Designing a minibinder against a metallo-beta-lactamase domain protein

The target is a metallo-beta-lactamase domain-containing protein from Paenibacillus ihbetae.

Target sequence: MKVHFLGTAAAEGFPNPYCRCDACRNARSLGGKNIRTRSSVLIDGMIKVDYSADSHMQALRDGIDLGAVEHLLLTRTHYDHFQPSDLYNRVDGFAHGIDQPLHIYGNDAAVSQSISAIGPDAGDRFAFGFMHDEFERAFEPSGIKVAYDGLIVDL

Starting binder sequence: GRVEVEFLFDDDEELEWYRRFVRRFFPVLKRILLERGENDDDLDEKIPELLALIFAQMTGSKFEIKN

Here is the predicted structure of the unmutated complex.
């Protein structure tokens, strides 16, 4: 079982695109692992956790086929974890050769936002599972992150 | 090889948040992986480690990978 860290940053990303501190300047200069995108993981190329606007660039950067993702697990509806409008790029007529529905799992808000974004053109391209979500309340991380964008862990 | 994840929680609130996260996501991931043909006995060992990695990514919690 392979866990691919697609994004390891908080809401603003790292380096923060507006910040002029030494850490942000050094990260821009060094590049590579010092550049961190919005939080997401991919499990065995098929199960994606969270779907930020960075998902497109993360896929291109790491050679990921997002069309092979069968399950999307949404931990929260905050904009840095979920960009629902990007789901429209997967509907019939926009994406070709999609043979499986994307199963989207989330609370009532996550499912409602998904349905609103995909509209009447969704066809057989999506399916929904519900999770009662006690995590919409913000939880601020306090630790130092050891993961980096593109890290793969084999379980 | 087996990977072990160890958290360095700062307080009891973070630990309780992790426990609620595990309770929520464990059954969903287990169902998905069983439907893909994964072995049920293997999943009871792998899913907790998988959830630990997901939680660490979401929260920035420290972890150690042992191989």
């Amino acid at each position: 079982m392979k866990v691919h860290f697609l994004g390891t940053a908080a809401a603003e990303g790292f380096p923060n695109p507006y910040c002029r501190c030494d850490a942000c300047r050094n990260a821009r200069s060094l590049g590579g692992k010092n550049i961190r995108t919005r939080s997401s993981v991919l499990i065995d190329g098929m199960i994606k956790v969270d779907y930020s606007a960075d998902s497109h660039m993360q896929a291109l950067r790491d050679g990921i086929d997002l069309g092979a993702v069968e399950h999307l697990l949404l931990t929260r509806t905050h904009y840095d974890h979920f960009q629902p409008s990007d789901l429209y790029n997967r509907v019939d007529g926009f994406a070709h050769g999609i043979d499986q529905p994307l199963h989207i799992y989330g609370n009532d808000a996550a499912v409602s936002q998904s349905i609103s974004a995909i509209g009447p053109d969704a066809g057989d391209r999506f399916a929904f599972g519900f999770m009662h979500d006690e995590f919409e309340r913000a939880f601020e991380p306090s630790g130092i992150k050891v993961a980096y964008d593109g890290l793969i862990v084999d379980l | 090889g087996r990977v072990e994840v160890e958290f360095l929680f700062d307080d009891d609130e973070e630990l309780e948040w992790y426990r609620r996260f595990v309770r929520r996501f464990f059954p969903v991931l287990k169902r998905i992986l069983l439907e893909r043909g994964e072995n049920d006995d293997d999943l009871d060992e792998k899913i907790p480690e998988l959830l630990a990695l997901i939680f660490a990514q979401m929260t920035g919690s420290k972890f150690e990978i042992k191989n």

All structures here are computed, and every effect on binding is a prediction from them, not a measurement.

The first trial makes Arg20Val/Lys46Trp/Phe63Met in the binder, and predicted affinity falls. Met63, on the second strand, trades the target's Val146 for Gly143 and Ile144, while Trp46, on the second helix, moves from target Met1 to Leu155. The binder shifts, and its first helix loses the packing of residues 17, 20 and 21 against target Phe135. New backbone hydrogen bonds apparently do not compensate. The starting sequence remains the working design.

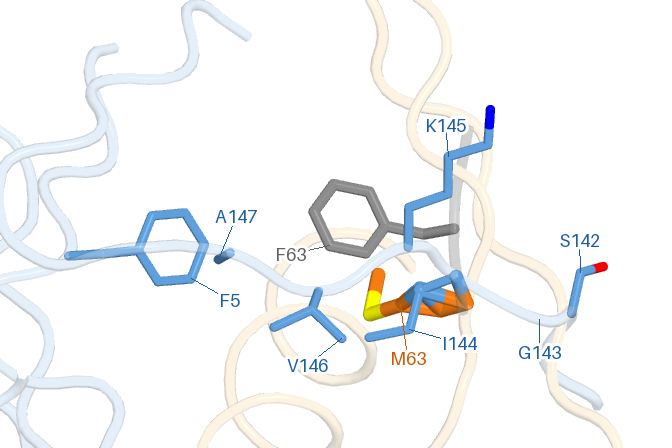
Phe63Met near target Gly143, Ile144 and Val146, with the old side chain gray, the new one orange and target residues blue. In every panel, a dashed line is a polar contact in that particular model; the discussion ignores those that don't recur across predictions.

With Arg24Leu/Gln57Asp/Met58Gln, predicted affinity rises. On the second helix, Met58 only rests against target Thr75, whereas Gln58 also hydrogen bonds to it and to Ser39, Asp50, Arg76 and His81. An amide, both donor and acceptor, plausibly suits this polar patch. Asp57 adds a bond to the target's Ser40 backbone. On the first helix, Leu24 gives up arginine's bond to the target's His132 backbone and lies against Met131 and Asp133. Their separate contributions are unknown, and all three enter the working design.

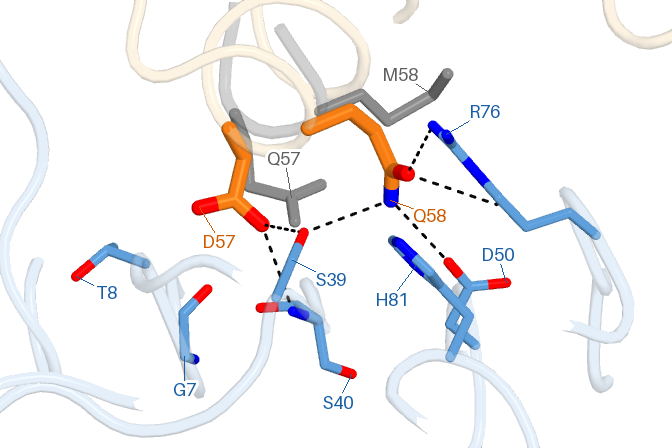
Gln57Asp and Met58Gln among target Ser39, Ser40, Asp50, Arg76 and His81.

Pro48Val/Leu53Tyr, both in the second helix, leaves predicted affinity about the same. Position 48 exchanges target Arg137 for Phe139. Tyr53 keeps leucine's contacts with target Phe5, Val153 and Leu155 but loses Val3, so the larger ring seems tolerated without adding anything. Neither mutation is kept.

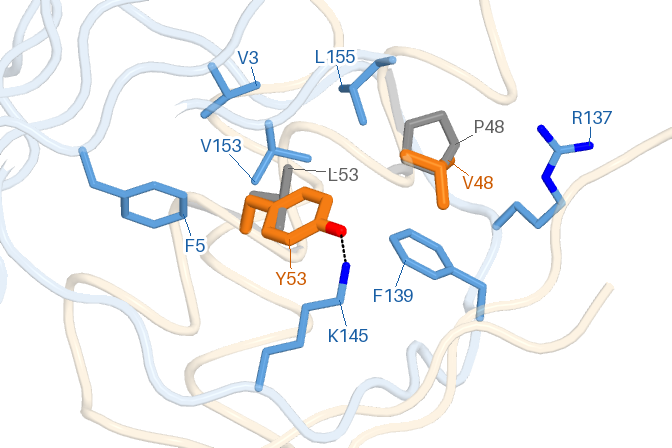
Leu53Tyr and Pro48Val with target Val3, Phe5, Arg137, Phe139, Val153 and Leu155.

Next comes Arg20Leu/Val28Pro/Phe63Tyr, with little change in predicted affinity. Leu20 finds target Phe135, but Pro28, in the first helix, only grazes the target's Tyr105 and Met131, where valine sits snugly. Tyr63 leaves target Phe5, contacts Val146 and hydrogen bonds to the Ala147 backbone. Gains and losses may cancel, and the working design stands.

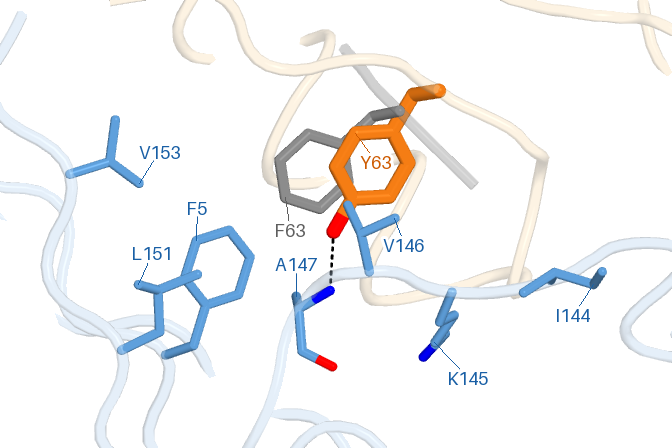
Phe63Tyr beside target Phe5, Val146 and Ala147.

Under Ile32Thr/Leu50Trp/Lys62Gln, predicted affinity falls sharply. The model cannot place this binder reliably, so only the old contacts offer clues. Ile32, on the first helix, lies against target Ile47, His71 and Tyr105, and threonine is smaller and more polar. Leu50, on the second, meets target Met1, Ile43 and Leu155, where tryptophan may not fit. Lys62, in a loop, lies along target Lys145 and Val146. Any of these mutations could be responsible, and all are dropped.

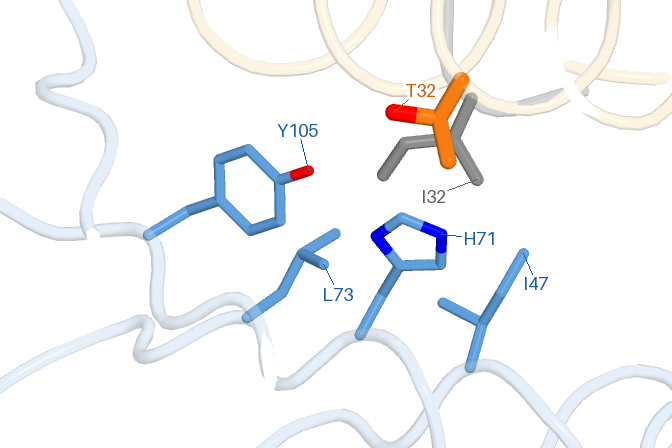
Ile32Thr, with the variant laid onto the earlier design's pose, near target Ile47, His71 and Tyr105.

The first-helix mutations Phe21Gln/Val22Gln/Pro27Ser leave predicted affinity essentially level. All three original residues make only glancing contact in this model. Gln22 now reaches target Phe139 and Ser27 hydrogen bonds to the target's His132 backbone, while Gln21 still just brushes target Thr75. Elsewhere, binder Gln58 loses its bonds to target Ser39 and His81. The set is not adopted.

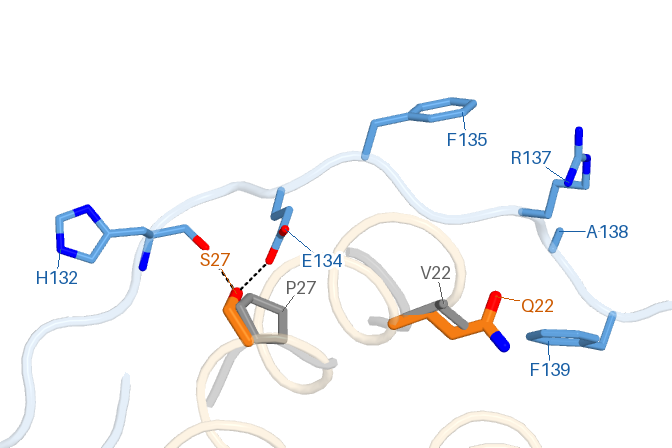
Pro27Ser and Val22Gln near target His132, Glu134 and Phe139.

Val3Thr/Leu50Ala follows, and predicted affinity rises. Thr3, in the binder's opening loop, meets target Val153 and pairs its backbone with that of Asp154, where valine only skims Leu155. Ala50 gives up most of leucine's packing against target Met1, Ile43 and Leu155. Lost packing is not an obvious benefit, but a small side chain may let the surrounding binder settle more comfortably. Both mutations are carried forward.

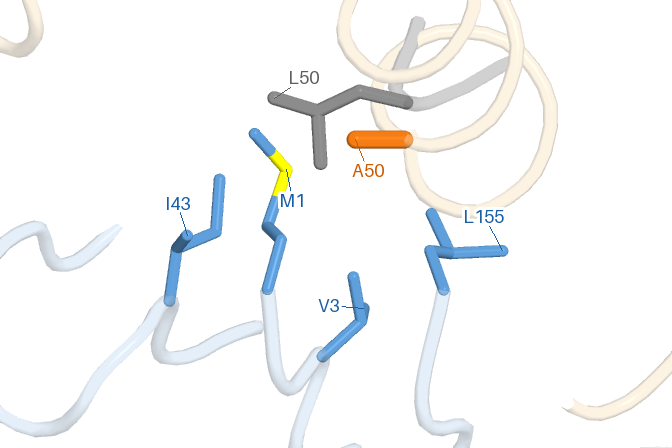
Leu50Ala facing target Met1, Val3, Ile43 and Leu155.

After Asp57Asn/Phe63Tyr, predicted affinity holds steady. Asn57 keeps aspartate's packing against target Phe5, Thr8 and Val41 but rearranges its hydrogen bonds, now reaching the Gly7 backbone. Tyr63 retains target Val146 and loses Ala147. A negative charge at 57 therefore seems dispensable, and tyrosine at 63 again brings no evident gain. The working design is unchanged.

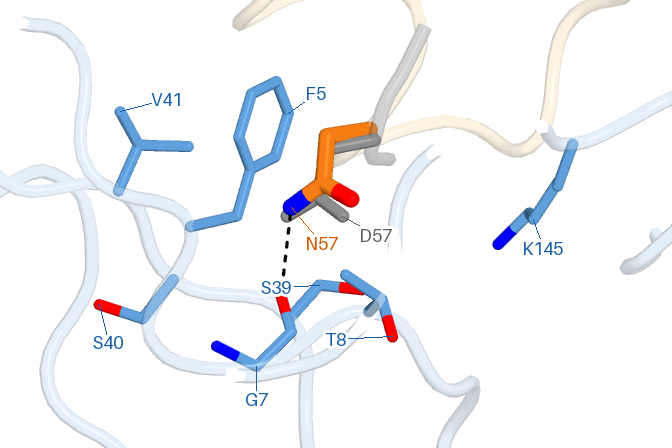
Asp57Asn among target Phe5, Gly7, Thr8, Ser39 and Val41.

Leu24Glu/Ile65Lys makes predicted affinity fall. Leu24 lies against target Met131, Asp133 and Phe135, whereas glutamate hardly reaches Met131. On the second strand, Lys65 loses isoleucine's contact with target Leu151, and the binder shifts. Both mutations put charge against largely nonpolar surface, a likely cause, and Asp133 may also repel the glutamate. Both are discarded.

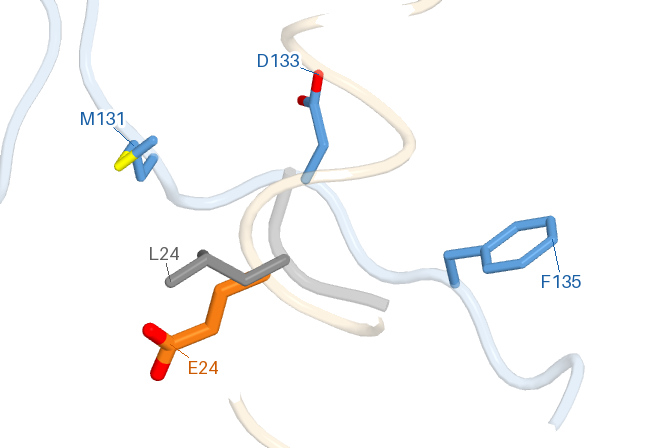
Leu24Glu beside target Met131, Asp133 and Phe135.

For Arg2Lys/Phe25Leu/Ile65Trp, predicted affinity goes down. Leu25, in the first helix, contacts the same target residues as phenylalanine, Leu73, Thr75 and Met131, though it may fill the space less well. Lys2, in the opening loop, loses target Leu155, and Trp65 leaves Leu151 and scarcely meets Lys145. The binder also shifts, so the cause cannot be assigned to one position. None is retained.

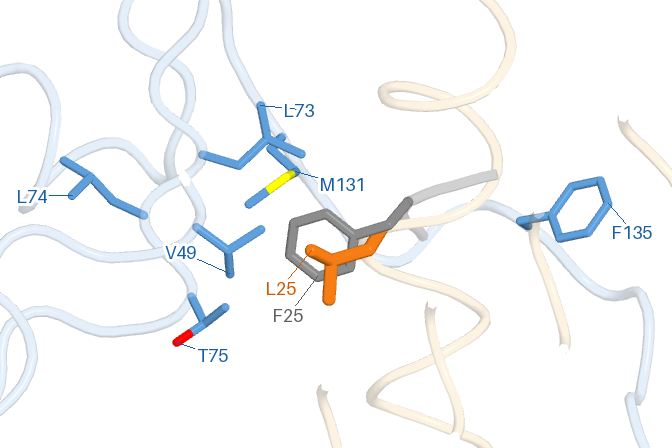
Phe25Leu against target Leu73, Thr75 and Met131.

The trial of Leu24Ile/Phe63Trp/Ile65Leu gives a rise in predicted affinity. Trp63 keeps phenylalanine's contacts with target Val146 and Ala147 and extends to Phe5 and Leu151, suggesting that the larger ring covers this hydrophobic patch better. Leu65 leaves Leu151 and lightly touches target Val153, while Ile24 preserves leucine's contacts. Binder Lys62 gains a hydrogen bond to the target's Ile144 backbone, although Thr3 loses its backbone pairing. This becomes the working design.

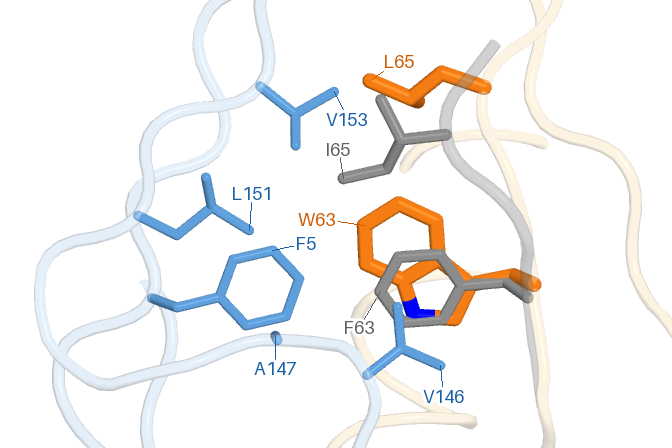
Phe63Trp and Ile65Leu with target Phe5, Val146, Ala147, Leu151 and Val153.

With Glu49Thr/Ala50Leu in the second helix, predicted affinity falls. Thr49 touches target Leu155 just as glutamate does. The restored Leu50 presses against target Val3 and Ile43, but binder Leu29 loses target Ile43 and Ile47, and Lys62 loses its bond to Ile144. Bulk at 50 may hold the neighboring helix away from the target. The working design keeps Glu49 and Ala50.

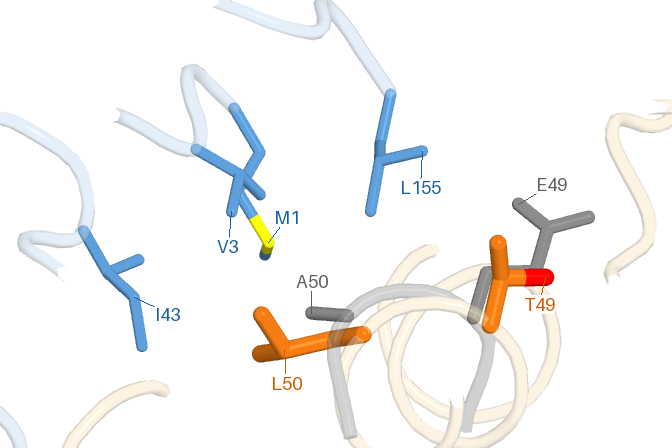
Ala50Leu and Glu49Thr near target Met1, Val3, Ile43 and Leu155.

Arg36Lys/Trp63Phe also lowers predicted affinity. Lys36, on the first helix, preserves arginine's packing on target Met46 and its salt bridge to Glu70. Phe63, however, no longer reaches target Phe5 or Leu151, and binder Lys62 again loses its bond to Ile144. This points toward the smaller ring as the cause, without isolating it. Arg36 and Trp63 stay.

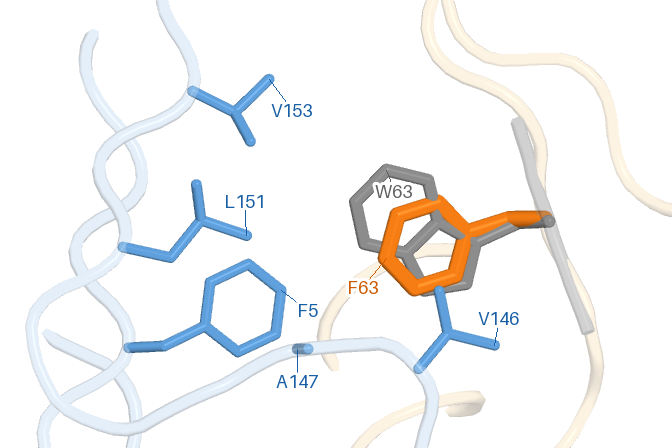
Trp63Phe beside target Phe5, Val146, Ala147 and Leu151.

Ala50Leu/Lys62Val brings a large fall in predicted affinity. Leu50 contacts target Met1 and Ile43, and once more binder Leu29 loses target Ile43 and Ile47. Valine has no side-chain donor to replace lysine's bond to the target's Ile144 backbone, and it loses Val146 too, which may explain the deeper fall. Binder Gln58 regains its bonds to target Ser39 and His81, as in the previous Leu50 trial, so these alone do not secure a better prediction. The pair is rejected.

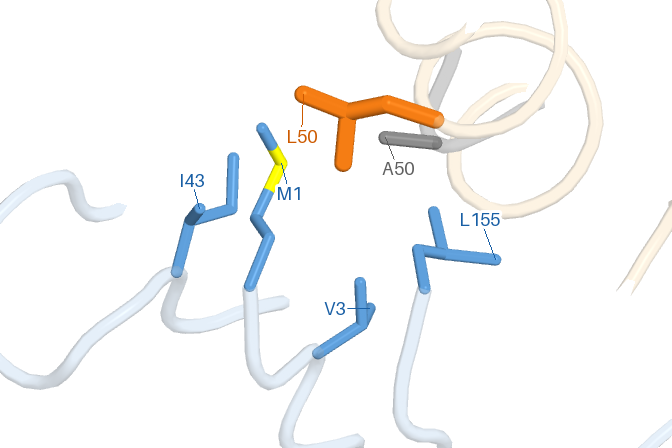
Ala50Leu with target Met1, Val3, Ile43 and Leu155.

On making Ile32Val/Arg36Tyr/Leu53Ile, predicted affinity falls. The shorter Val32 no longer reaches target Tyr105. Tyr36 adds contact with target His71 but replaces the salt bridge to Glu70 with a hydrogen bond. Ile53 keeps leucine's partners, target Val3, Phe5 and Val153, although nearby binder Asp57 loses contact with Val41 and a bond to Ser39. Several modest losses may add up, and the mutations are set aside.

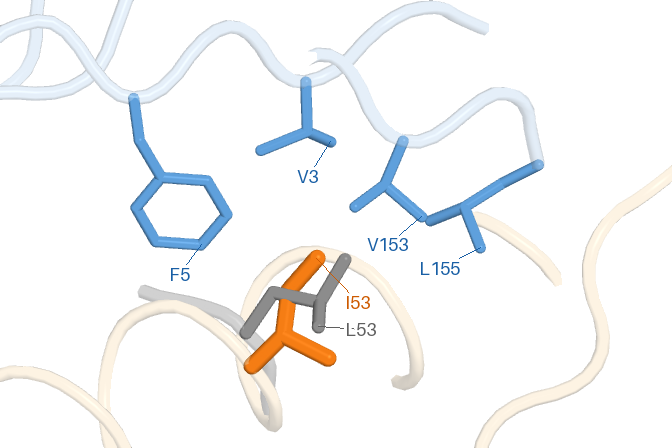
Leu53Ile against target Val3, Phe5 and Val153.

With Asp10Arg/Ile54Val, predicted affinity rises. Asp10, in a binder loop, has no lasting contact in the working design, whereas the longer arginine hydrogen bonds to target Ser142. Val54, on the second helix, keeps isoleucine's contacts with target Val41 and Val49. The new bond is the visible difference, though a better fit of the smaller valine could also contribute. Both mutations are kept.

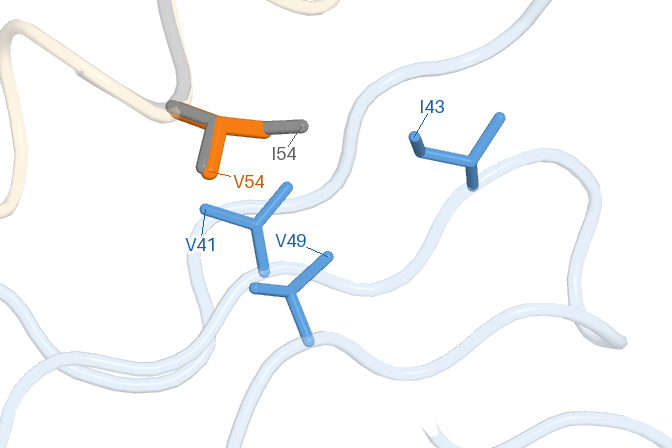
Ile54Val near target Val41, Ile43 and Val49.

This last working design is the best overall, with a confidently modeled interface and predicted affinity far above that of the start.

Final binder sequence: GRTEVEFLFRDDEELEWYRRFVRIFFPVLKRILLERGENDDDLDEKIPEALALVFADQTGSKWELKN

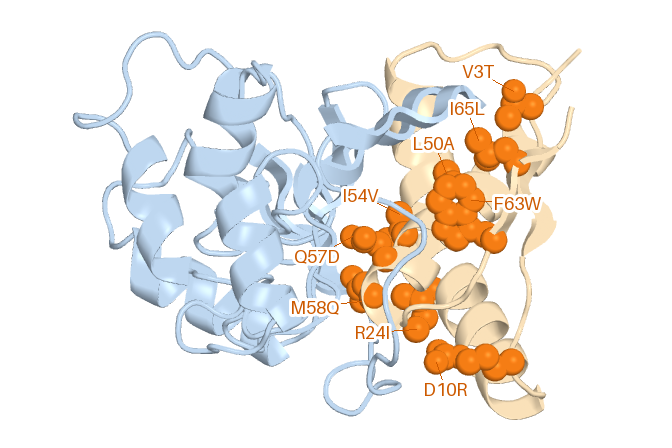
The final complex, with the target pale blue, the binder pale orange and side chains that differ from the start as orange spheres.

The predictions favor a broad hydrophobic interface with a few well-placed polar groups. On the binder's first helix, Trp17, Phe21, Ile24 and Phe25 gather around target Phe135, while Val28, Leu29, Ile32 and Leu33 cover the surface formed by target Met131, Tyr105, Ile43 and Ile47. Leucine or isoleucine suits position 24, and Arg36 offers a positive charge to target Glu70.

On the second helix, the favored pattern is a small residue at 50, aliphatic residues at 53 and 54, aspartate or asparagine at 57, and glutamine at 58 facing target Asp50, Thr75 and Arg76. Tryptophan at 63 spans target Phe5, Val146, Ala147 and Leu151, while Lys62 and Arg10 supply long hydrogen-bond donors to the target loop holding Ile144 and Ser142.

The predictions argue against bulk at binder position 50, glutamate at 24, lysine or tryptophan at 65, shortening Ile32 and replacing Lys62. Because every trial combines mutations, these preferences remain inferences, best supported where they recur, as with the small side chain at 50 and the large ring at 63.